# Walking a nanobody across the strands of a DUF2262 protein

The target is a DUF2262 domain-containing protein from the bacterium *Microbacterium*; the sequence used may be one domain of it. The binder is a nanobody, a single antibody domain that reaches its target mainly through three loops, CDR1, CDR2 and CDR3. Every structure here is computed, and each change in binding reflects how a structure prediction model scored that variant's interface, not a laboratory measurement.

Target sequence: MEWAGEQISVTLSIDDDAAEGAETCEGSLARLRALLAEMPDVDARWRAFAAEELTDLANDWQEEDEDDDAPAPEPITRETFAERIRLSELSIAADGSATAYFDDGDLFFGHVILIDVQSDNRLANASIAG

Starting nanobody sequence: QVQLQESGGGLVQAGGSLRLSCAASGTIVSNHFMGWYRQAPGKQREWVAGIFKSGGTFYADFVKGRFTISRDNAKNTVFLQMNSLKPEDTAVYYCNRIYRYEDLDKAPWGKGTQVTVSS

Modelled complex:
């Protein structure tokens, strides 16, 4: 599906109260629609949150990768961090909570950046997977 | 009780190929973000590749282009096809759910499968 001008994959969890054999996803689908209705603001907010939480770590990781003949790179800023990452996968649970998985924009050597999104839209715990 | 059994490792010449398998029981691999890690002697365990519930895949930069992760849901098995192997790929390879970086110390790990790449 399209998200902020890019193609992403979305996984919608089956409703907790679905009848046996049914694969309805009314809760997770309703959540997806609500998120899309807040575009582009929701995408920008998620990227800014990840940048707030992880920019210092990204700079620390650049120092660890000192096997370079290149000049020292400029420090990564929150703005640069946010511009470089892209949402790739979105998993939405039946209760409306979600996990957002971002391509790292070469900030973390191909690791995945993730954010927990609560059902009330509060953002929790940006981290890297791996 | 979740059990993960890695297999398919071995000794191979540089430039060669291996296919690793991870048979799971007590969990359904298609319900999780699953992946492969590796650990060389004296080094920290590092992420290699992952596959989402959607089937989307992610790779660490050092292996992108050479390895392919896949799964067979009917067999509840995750695979890692490893091509163009280099001596630097020598390590014990583990499959697991993909964890947050800060949680790797707490994760349960199987025995893994040894991959040895000779020059």
């Amino acid at each position: 599906m399209e998200w902020a001008g890019e193609q992403i994959s979305v996984t919608l969890s089956i409703d907790d109260d679905a009848a046996e054999g049914a694969e309805t996803c009314e809760g997770s689908l309703a959540r997806l629609r609500a998120l899309l209705a807040e575009m582009p603001d929701v995408d920008a907010r998620w990227r800014a949150f990840a940048a707030e939480e992880l920019t210092d770590l990204a700079n620390d990781w650049q120092e660890e990768d000192e096997d370079d003949d290149a000049p020292a790179p400029e420090p990564i800023t929150r703005e640069t961090f946010a511009e470089r990452i892209r949402l790739s996968e979105l998993s939405i649970a039946a209760d409306g909570s979600a996990t957002a998985y971002f391509d790292d924009g070469d900030l973390f050597f191909g690791h995945v950046i993730l954010i927990d999104v609560q059902s009330d839209n509060r953002l929790a715990n940006a981290s890297i997977a791996g | 009780q979740v059990q993960l059994q890695e297999s398919g490792g071995g000794l191979v010449q540089a430039g060669g190929s291996l296919r690793l398998s991870c048979a799971a029981s007590g969990t359904i691999v298609s319900n999780h973000f699953m992946g492969w890690y590796r650990q060389a002697p004296g080094k920290q365990r590092e992420w290699v590749a992952g596959i989402f519930k959607s089937g989307g895949t992610f790779y660490a930069d050092f292996v992108k282009g050479r390895f392919t992760i896949s799964r067979d849901n009917a067999k509840n098995t995750v695979f890692l096809q490893m091509n163009s192997l280099k001596p630097e790929d020598t390590a014990v390879y583990y499959c697991n759910r993909i964890y947050r970086y800060e949680d790797l110390d707490k994760a349960p790990w199987g025995k893994g499968t040894q991959v040895t790449v000779s020059s």

Residues are numbered sequentially along each chain, so nanobody positions may differ from standard antibody schemes.

The modelled site is a strand surface with a loop beside it. The nanobody's CDR2 lies over the target's Ser88, Glu89, Tyr101 and Val112, while its CDR3 runs along the target's last strand, from Asn125 to Ala129, and on to Gly130. The nanobody's framework residues Trp47 and Asp61 meet the target loop around Phe109, Gly110 and His111. The surface mixes greasy and aromatic patches with acidic side chains, so both shape and charge can matter.

Each candidate below was built on the parent sequence, meaning the best design up to that point.

## Candidate 1: N31S/F52L/I98V

This candidate combined three replacements. In the parent sequence, the nanobody's Asn31 (CDR1) had no steady target contact, Phe52 (CDR2) packed against the target's Glu89 and Tyr101, and Ile98 (CDR3) packed against the target's Ala129.

The candidate was inferior by the score, so the parent sequence stayed unchanged. The model did not settle on a trustworthy placement, which leaves no new contacts to read. All three changes were modest in chemistry, and nothing here shows which one did the harm.

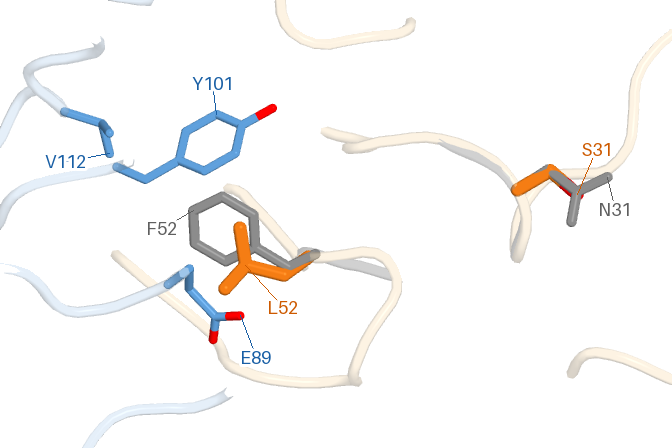
N31S and F52L in close-up, laid onto the parent's pose, with the old side chains gray, the new ones orange and the target's Glu89, Tyr101 and Val112 blue. Only one of the repeated predictions is pictured each time, with dashes for its possible hydrogen bonds; the description keeps to bonds found in a majority of the models.

## Candidate 2: H32N/F52L/I98V

F52L and I98V appeared again, now with a different CDR1 replacement, H32N. The nanobody's His32 had no steady contact with the target; Phe52 and Ile98 touched the residues described above.

This time the modelled interaction got stronger, and all three replacements were carried forward. Leu52 still packed against the target's Glu89 and Tyr101, Val98 still met Ala129, and Asn32 remained without a steady contact. Elsewhere, the nanobody's Trp47 gained a side-chain hydrogen bond to the backbone of the target's Gly110, although a few packing contacts disappeared. The gain belongs to the set, but it does suggest that smaller greasy side chains can serve at positions 52 and 98.

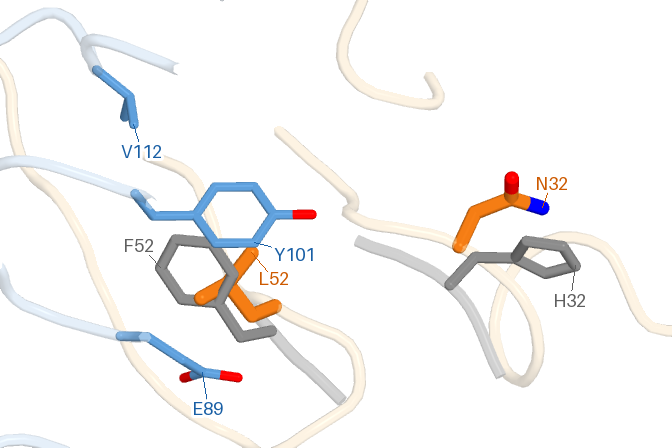
H32N and F52L in close-up, with the target's Glu89, Tyr101 and Val112.

## Candidate 3: S54N

The nanobody's Ser54, in CDR2, made a hydrogen bond to the target's Glu89. Asparagine is also polar and uncharged, but larger.

By the score, the candidate was far inferior, and serine was kept. The nanobody was modelled in a different pose, with Asn54 only loosely near the target's Asp60 and Glu64. One plausible reason is size: the bulkier side chain may not fit where serine sat beside Glu89.

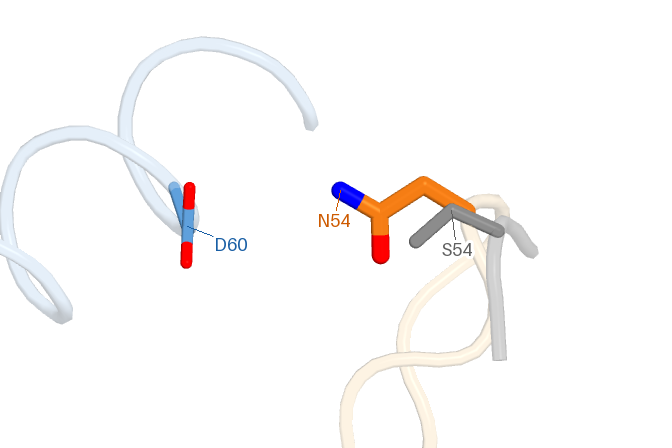
S54N in close-up, with the parent nanobody laid onto the new pose and the target's Asp60 shown.

## Candidate 4: E102R

The nanobody's Glu102, in CDR3, came only loosely near the target's Ser127 and Ile128. Arginine reverses its charge and lengthens the side chain.

The modelled interaction got much weaker, so Glu102 stayed. No reliable placement emerged for the arginine. Such light contacts do not explain so large a loss; the reversed charge may be what this part of the interface tolerates poorly.

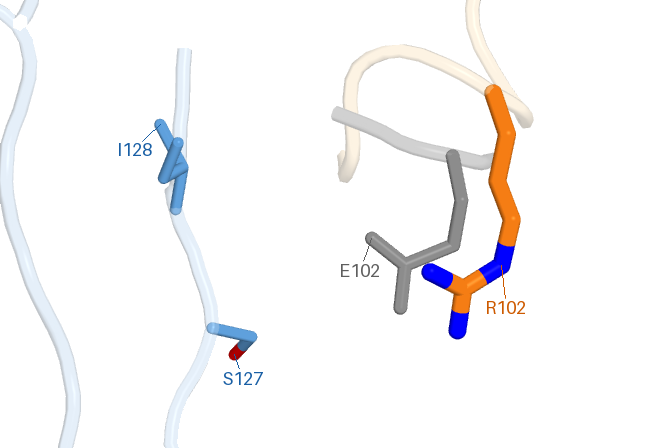
E102R in close-up, laid onto the parent's pose, with the target's Ser127 and Ile128.

## Candidate 5: L52H/S54K/Y99W

Three replacements came together here. In the nanobody, Leu52 packed against the target's Glu89 and Tyr101, Ser54 hydrogen-bonded to Glu89, and Tyr99 (CDR3) paired backbone to backbone with the target's Gly130.

The result was far inferior by the score, and none of the three was kept. The model gave no dependable pose. Lysine's positive charge might have seemed suited to Glu89, but the combination cannot show whether it helped or hurt.

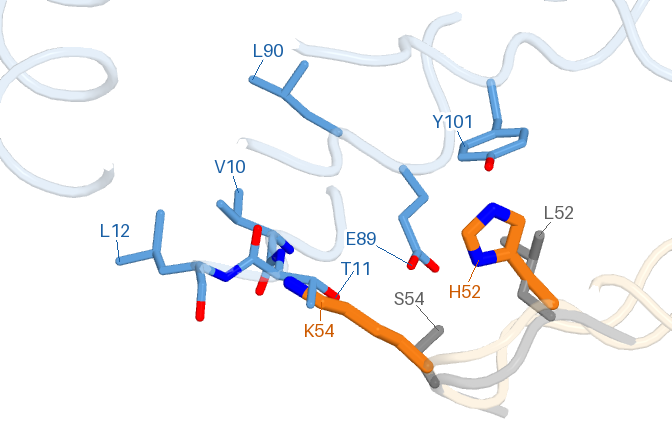
L52H and S54K in close-up, laid onto the parent's pose, with the target's Val10, Thr11, Leu12, Glu89, Leu90 and Tyr101.

## Candidate 6: Y99M

This replacement tested position 99 alone. The nanobody's Tyr99 touched the target through its backbone, hydrogen-bonded to the backbone of Gly130, rather than through its ring.

Methionine made the modelled interaction much weaker, and tyrosine was retained. The new side chain had no trustworthy placement. Because the recorded contact was made by backbone, it does not explain the loss; the aromatic ring may matter to the shape of CDR3 instead.

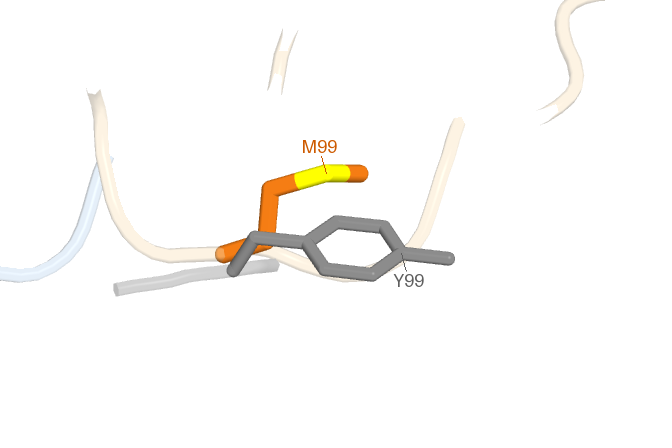
Y99M in close-up, laid onto the parent's pose, with no target residue close enough to be drawn.

## Candidate 7: L104N

The nanobody's Leu104, near the end of CDR3, sat only loosely by the target's Gly130. Asparagine is similar in size but polar.

The candidate proved superior by the score, and L104N joined the parent sequence. Asn104 was modelled with a side-chain hydrogen bond to the backbone of Gly130. That is a likely reason for the gain, since leucine's side chain cannot form hydrogen bonds.

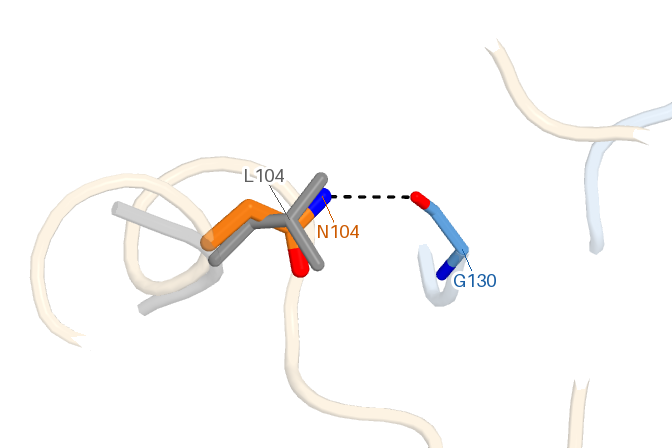
L104N in close-up, with the target's Gly130.

## Candidate 8: Y101P

The nanobody's Tyr101, in CDR3, packed against the target's Trp61 and Ile128 and also paired backbone to backbone with Ile128. Proline is much smaller and has no aromatic ring.

Predicted binding dropped sharply, so Tyr101 stayed. No confident new arrangement was found. Proline probably offers too little surface to cover Trp61 and Ile128.

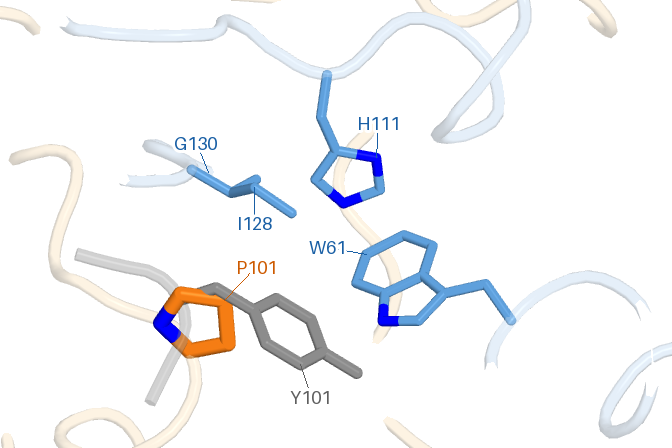
Y101P in close-up, laid onto the parent's pose, with the target's Trp61, His111, Ile128 and Gly130.

## Candidate 9: F58Y/Y99L/Y101I

The nanobody's Phe58 (CDR2) packed against the target's Ser88 and Val112. Tyr99 and Tyr101 still held Gly130 and Ile128 through their backbones, with the Tyr101 ring against Trp61 and Ile128.

Together, the replacements were inferior by the score, though not drastically, and none was adopted. Yet the contacts looked healthy: Tyr58 hydrogen-bonded to Ser88 and packed on Val112, Leu99 and Ile101 kept their backbone pairings, and Ile101 packed on Trp61, Ile128 and Gly130. The nanobody's Arg100 also gained packing on the target's Leu114. These contacts do not explain the decline.

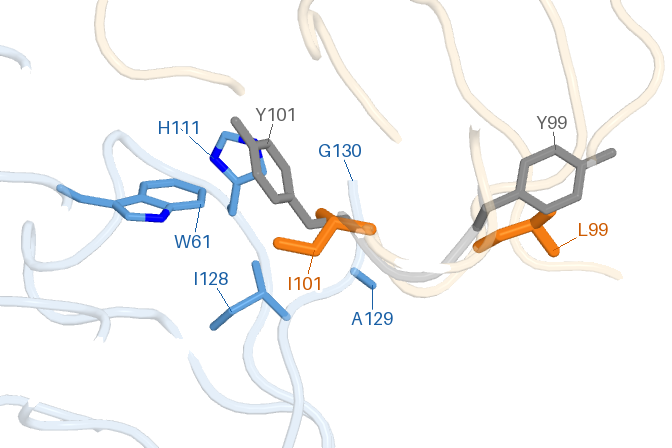
Y99L and Y101I in close-up, with the target's Trp61, His111, Ile128, Ala129 and Gly130.

## Candidate 10: F58I

Here position 58 changed alone, from the phenylalanine packed on the target's Ser88 and Val112 to isoleucine, which is greasy but smaller and not aromatic.

The modelled interaction got weaker, and phenylalanine was kept. Ile58 still packed on Val112 but lost Ser88, and the whole pose shifted. The smaller side chain may simply fill less of this space.

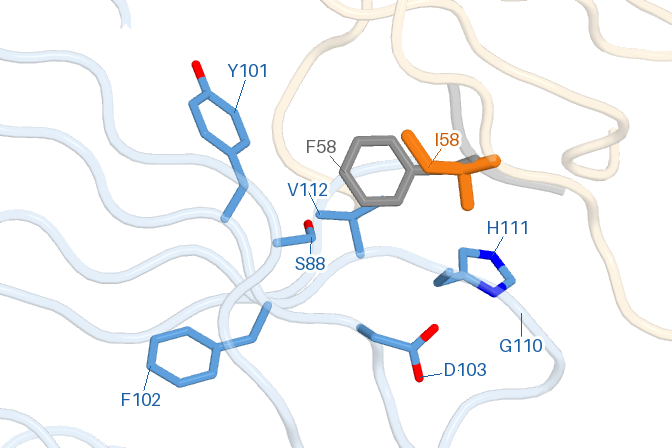
F58I in close-up, with the target's Ser88, Tyr101, Phe102, Asp103, Gly110, His111 and Val112.

## Candidate 11: L52Y/F58Y/E102R

In the parent nanobody, Leu52 lay on the target's Glu89 and Tyr101, Phe58 on Ser88 and Val112, and Glu102 loosely by Ile128.

This combination was far inferior by the score, and the parent sequence did not change. The model offered no reliable pose. E102R alone had already cost a great deal, so it may account for much of the loss; the effects of the two tyrosines remain unresolved.

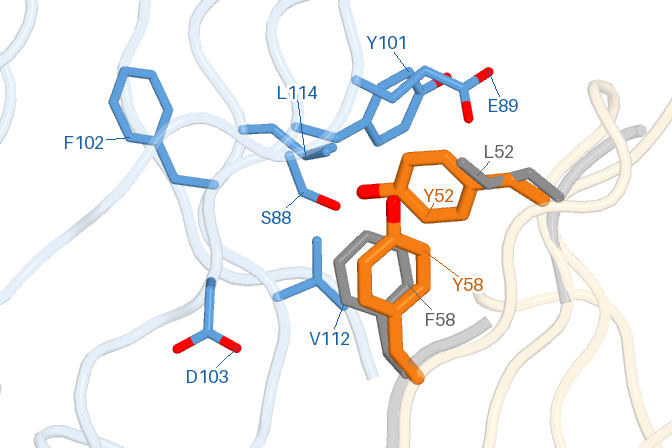
L52Y and F58Y in close-up, laid onto the parent's pose, with the target's Ser88, Glu89, Tyr101, Phe102, Asp103, Val112 and Leu114.

## Candidate 12: L52T

Only the nanobody's Leu52, packed on the target's Glu89 and Tyr101, was replaced. Threonine is smaller and more polar.

A large loss in predicted binding followed, and leucine remained. Thr52 had no placement worth trusting. It probably gives too little greasy surface to pack against Tyr101.

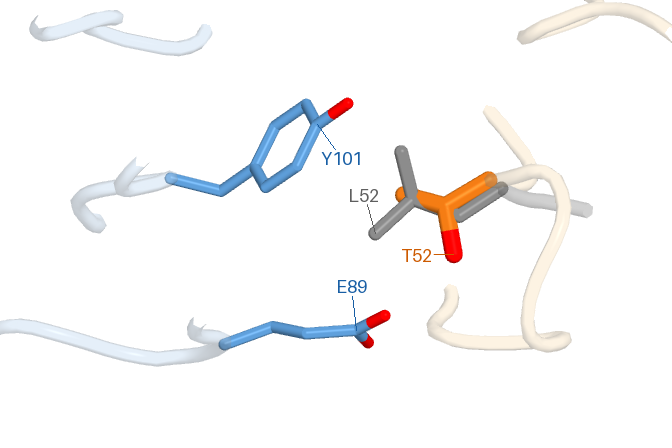
L52T in close-up, laid onto the parent's pose, with the target's Glu89 and Tyr101.

## Candidate 13: L52D/R100H/Y101F

The nanobody's Leu52 and Tyr101 made the packing contacts already described, and Tyr101 also its backbone pairing with the target's Ile128. Arg100 lay loosely near Asn125, Ser127, Ile128 and Ala129.

The candidate was much inferior by the score, and all three replacements were dropped. No contacts could be read with confidence. Asp52 would bring a negative charge towards the target's Glu89, a plausible source of repulsion, but the three effects cannot be separated.

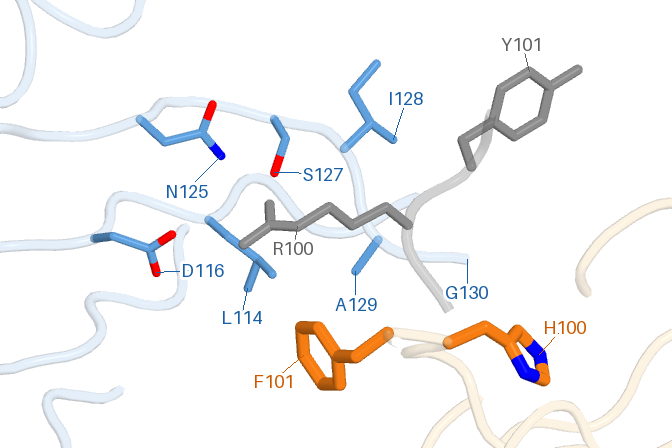
R100H and Y101F in close-up, laid onto the parent's pose, with the target's Leu114, Asp116, Asn125, Ser127, Ile128, Ala129 and Gly130.

## Candidate 14: G56L/Y99H/N104R

The nanobody's Gly56, in CDR2, was loosely near the target's Glu89. Tyr99 paired with Gly130 through its backbone, and Asn104 hydrogen-bonded to the Gly130 backbone through its side chain.

Again the modelled interaction became much weaker, and the parent sequence stood. No dependable pose was found. Position 99 had already responded badly to methionine, so Y99H may have contributed, but the larger side chains at 56 and 104 are equally open to suspicion.

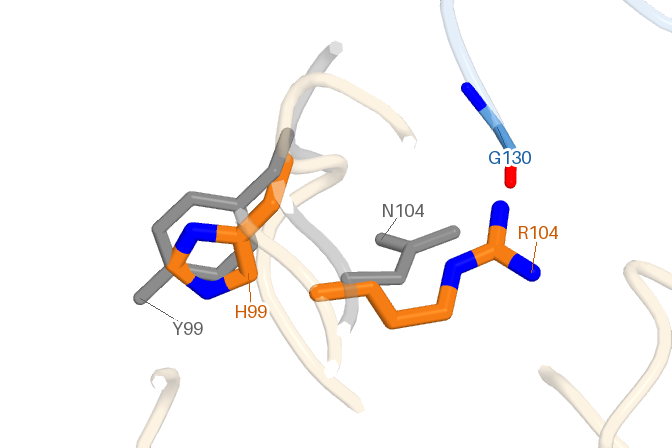
Y99H and N104R in close-up, laid onto the parent's pose, with the target's Gly130.

## Candidate 15: E102Q

The nanobody's Glu102 had only a loose contact with the target's Ile128. Glutamine removes the negative charge while keeping nearly the same size.

The score was essentially level, so the replacement was not carried forward. Gln102 had no steady target contact. With so little contact to lose, neutralising this residue probably costs little.

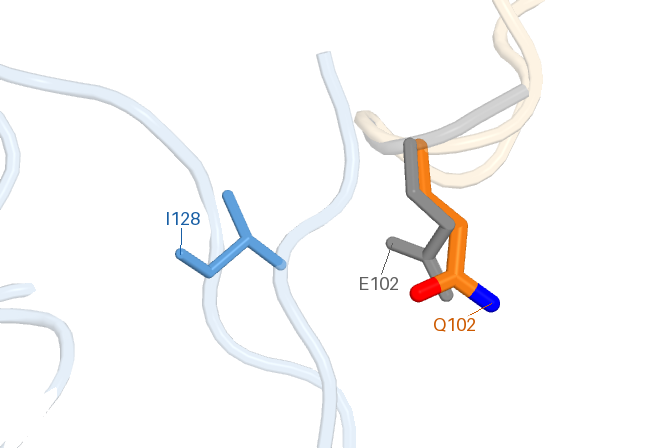
E102Q in close-up, with the target's Ile128.

## The best design

The best design overall was candidate 7. It carries H32N, F52L, I98V and L104N, and is far superior to the starting nanobody by the score, with moderate confidence in its predicted interface.

Best nanobody sequence: QVQLQESGGGLVQAGGSLRLSCAASGTIVSNNFMGWYRQAPGKQREWVAGILKSGGTFYADFVKGRFTISRDNAKNTVFLQMNSLKPEDTAVYYCNRVYRYEDNDKAPWGKGTQVTVSS

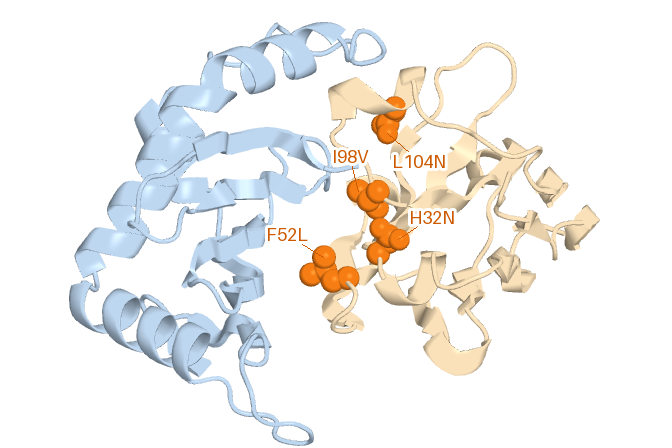
The whole final complex, with the target pale blue, the nanobody pale orange and the side chains that differ from the start shown as orange spheres.

## What this target wants from a binder

The predictions favor a greasy CDR2 residue at position 52, against the target's Glu89 and Tyr101. Leucine served well there, while threonine alone was costly; histidine, aspartate and tyrosine failed only in combinations. Next to it, small, polar Ser54 suits Glu89, and asparagine does not. Position 58 favors phenylalanine over isoleucine, against Ser88 and Val112; tyrosine there remains unresolved.

In CDR3, the modelled interface depends on following the target's last strand. Tyr99 and Tyr101 are best kept: methionine at 99 and proline at 101 each brought large losses, and no combination that changed either residue improved on its parent. Asn104 favors a hydrogen bond to the Gly130 backbone. Position 102 accepts glutamate or glutamine, but arginine is best avoided. Val98 is compatible with Ala129, though its own effect, like that of Asn32, was never isolated.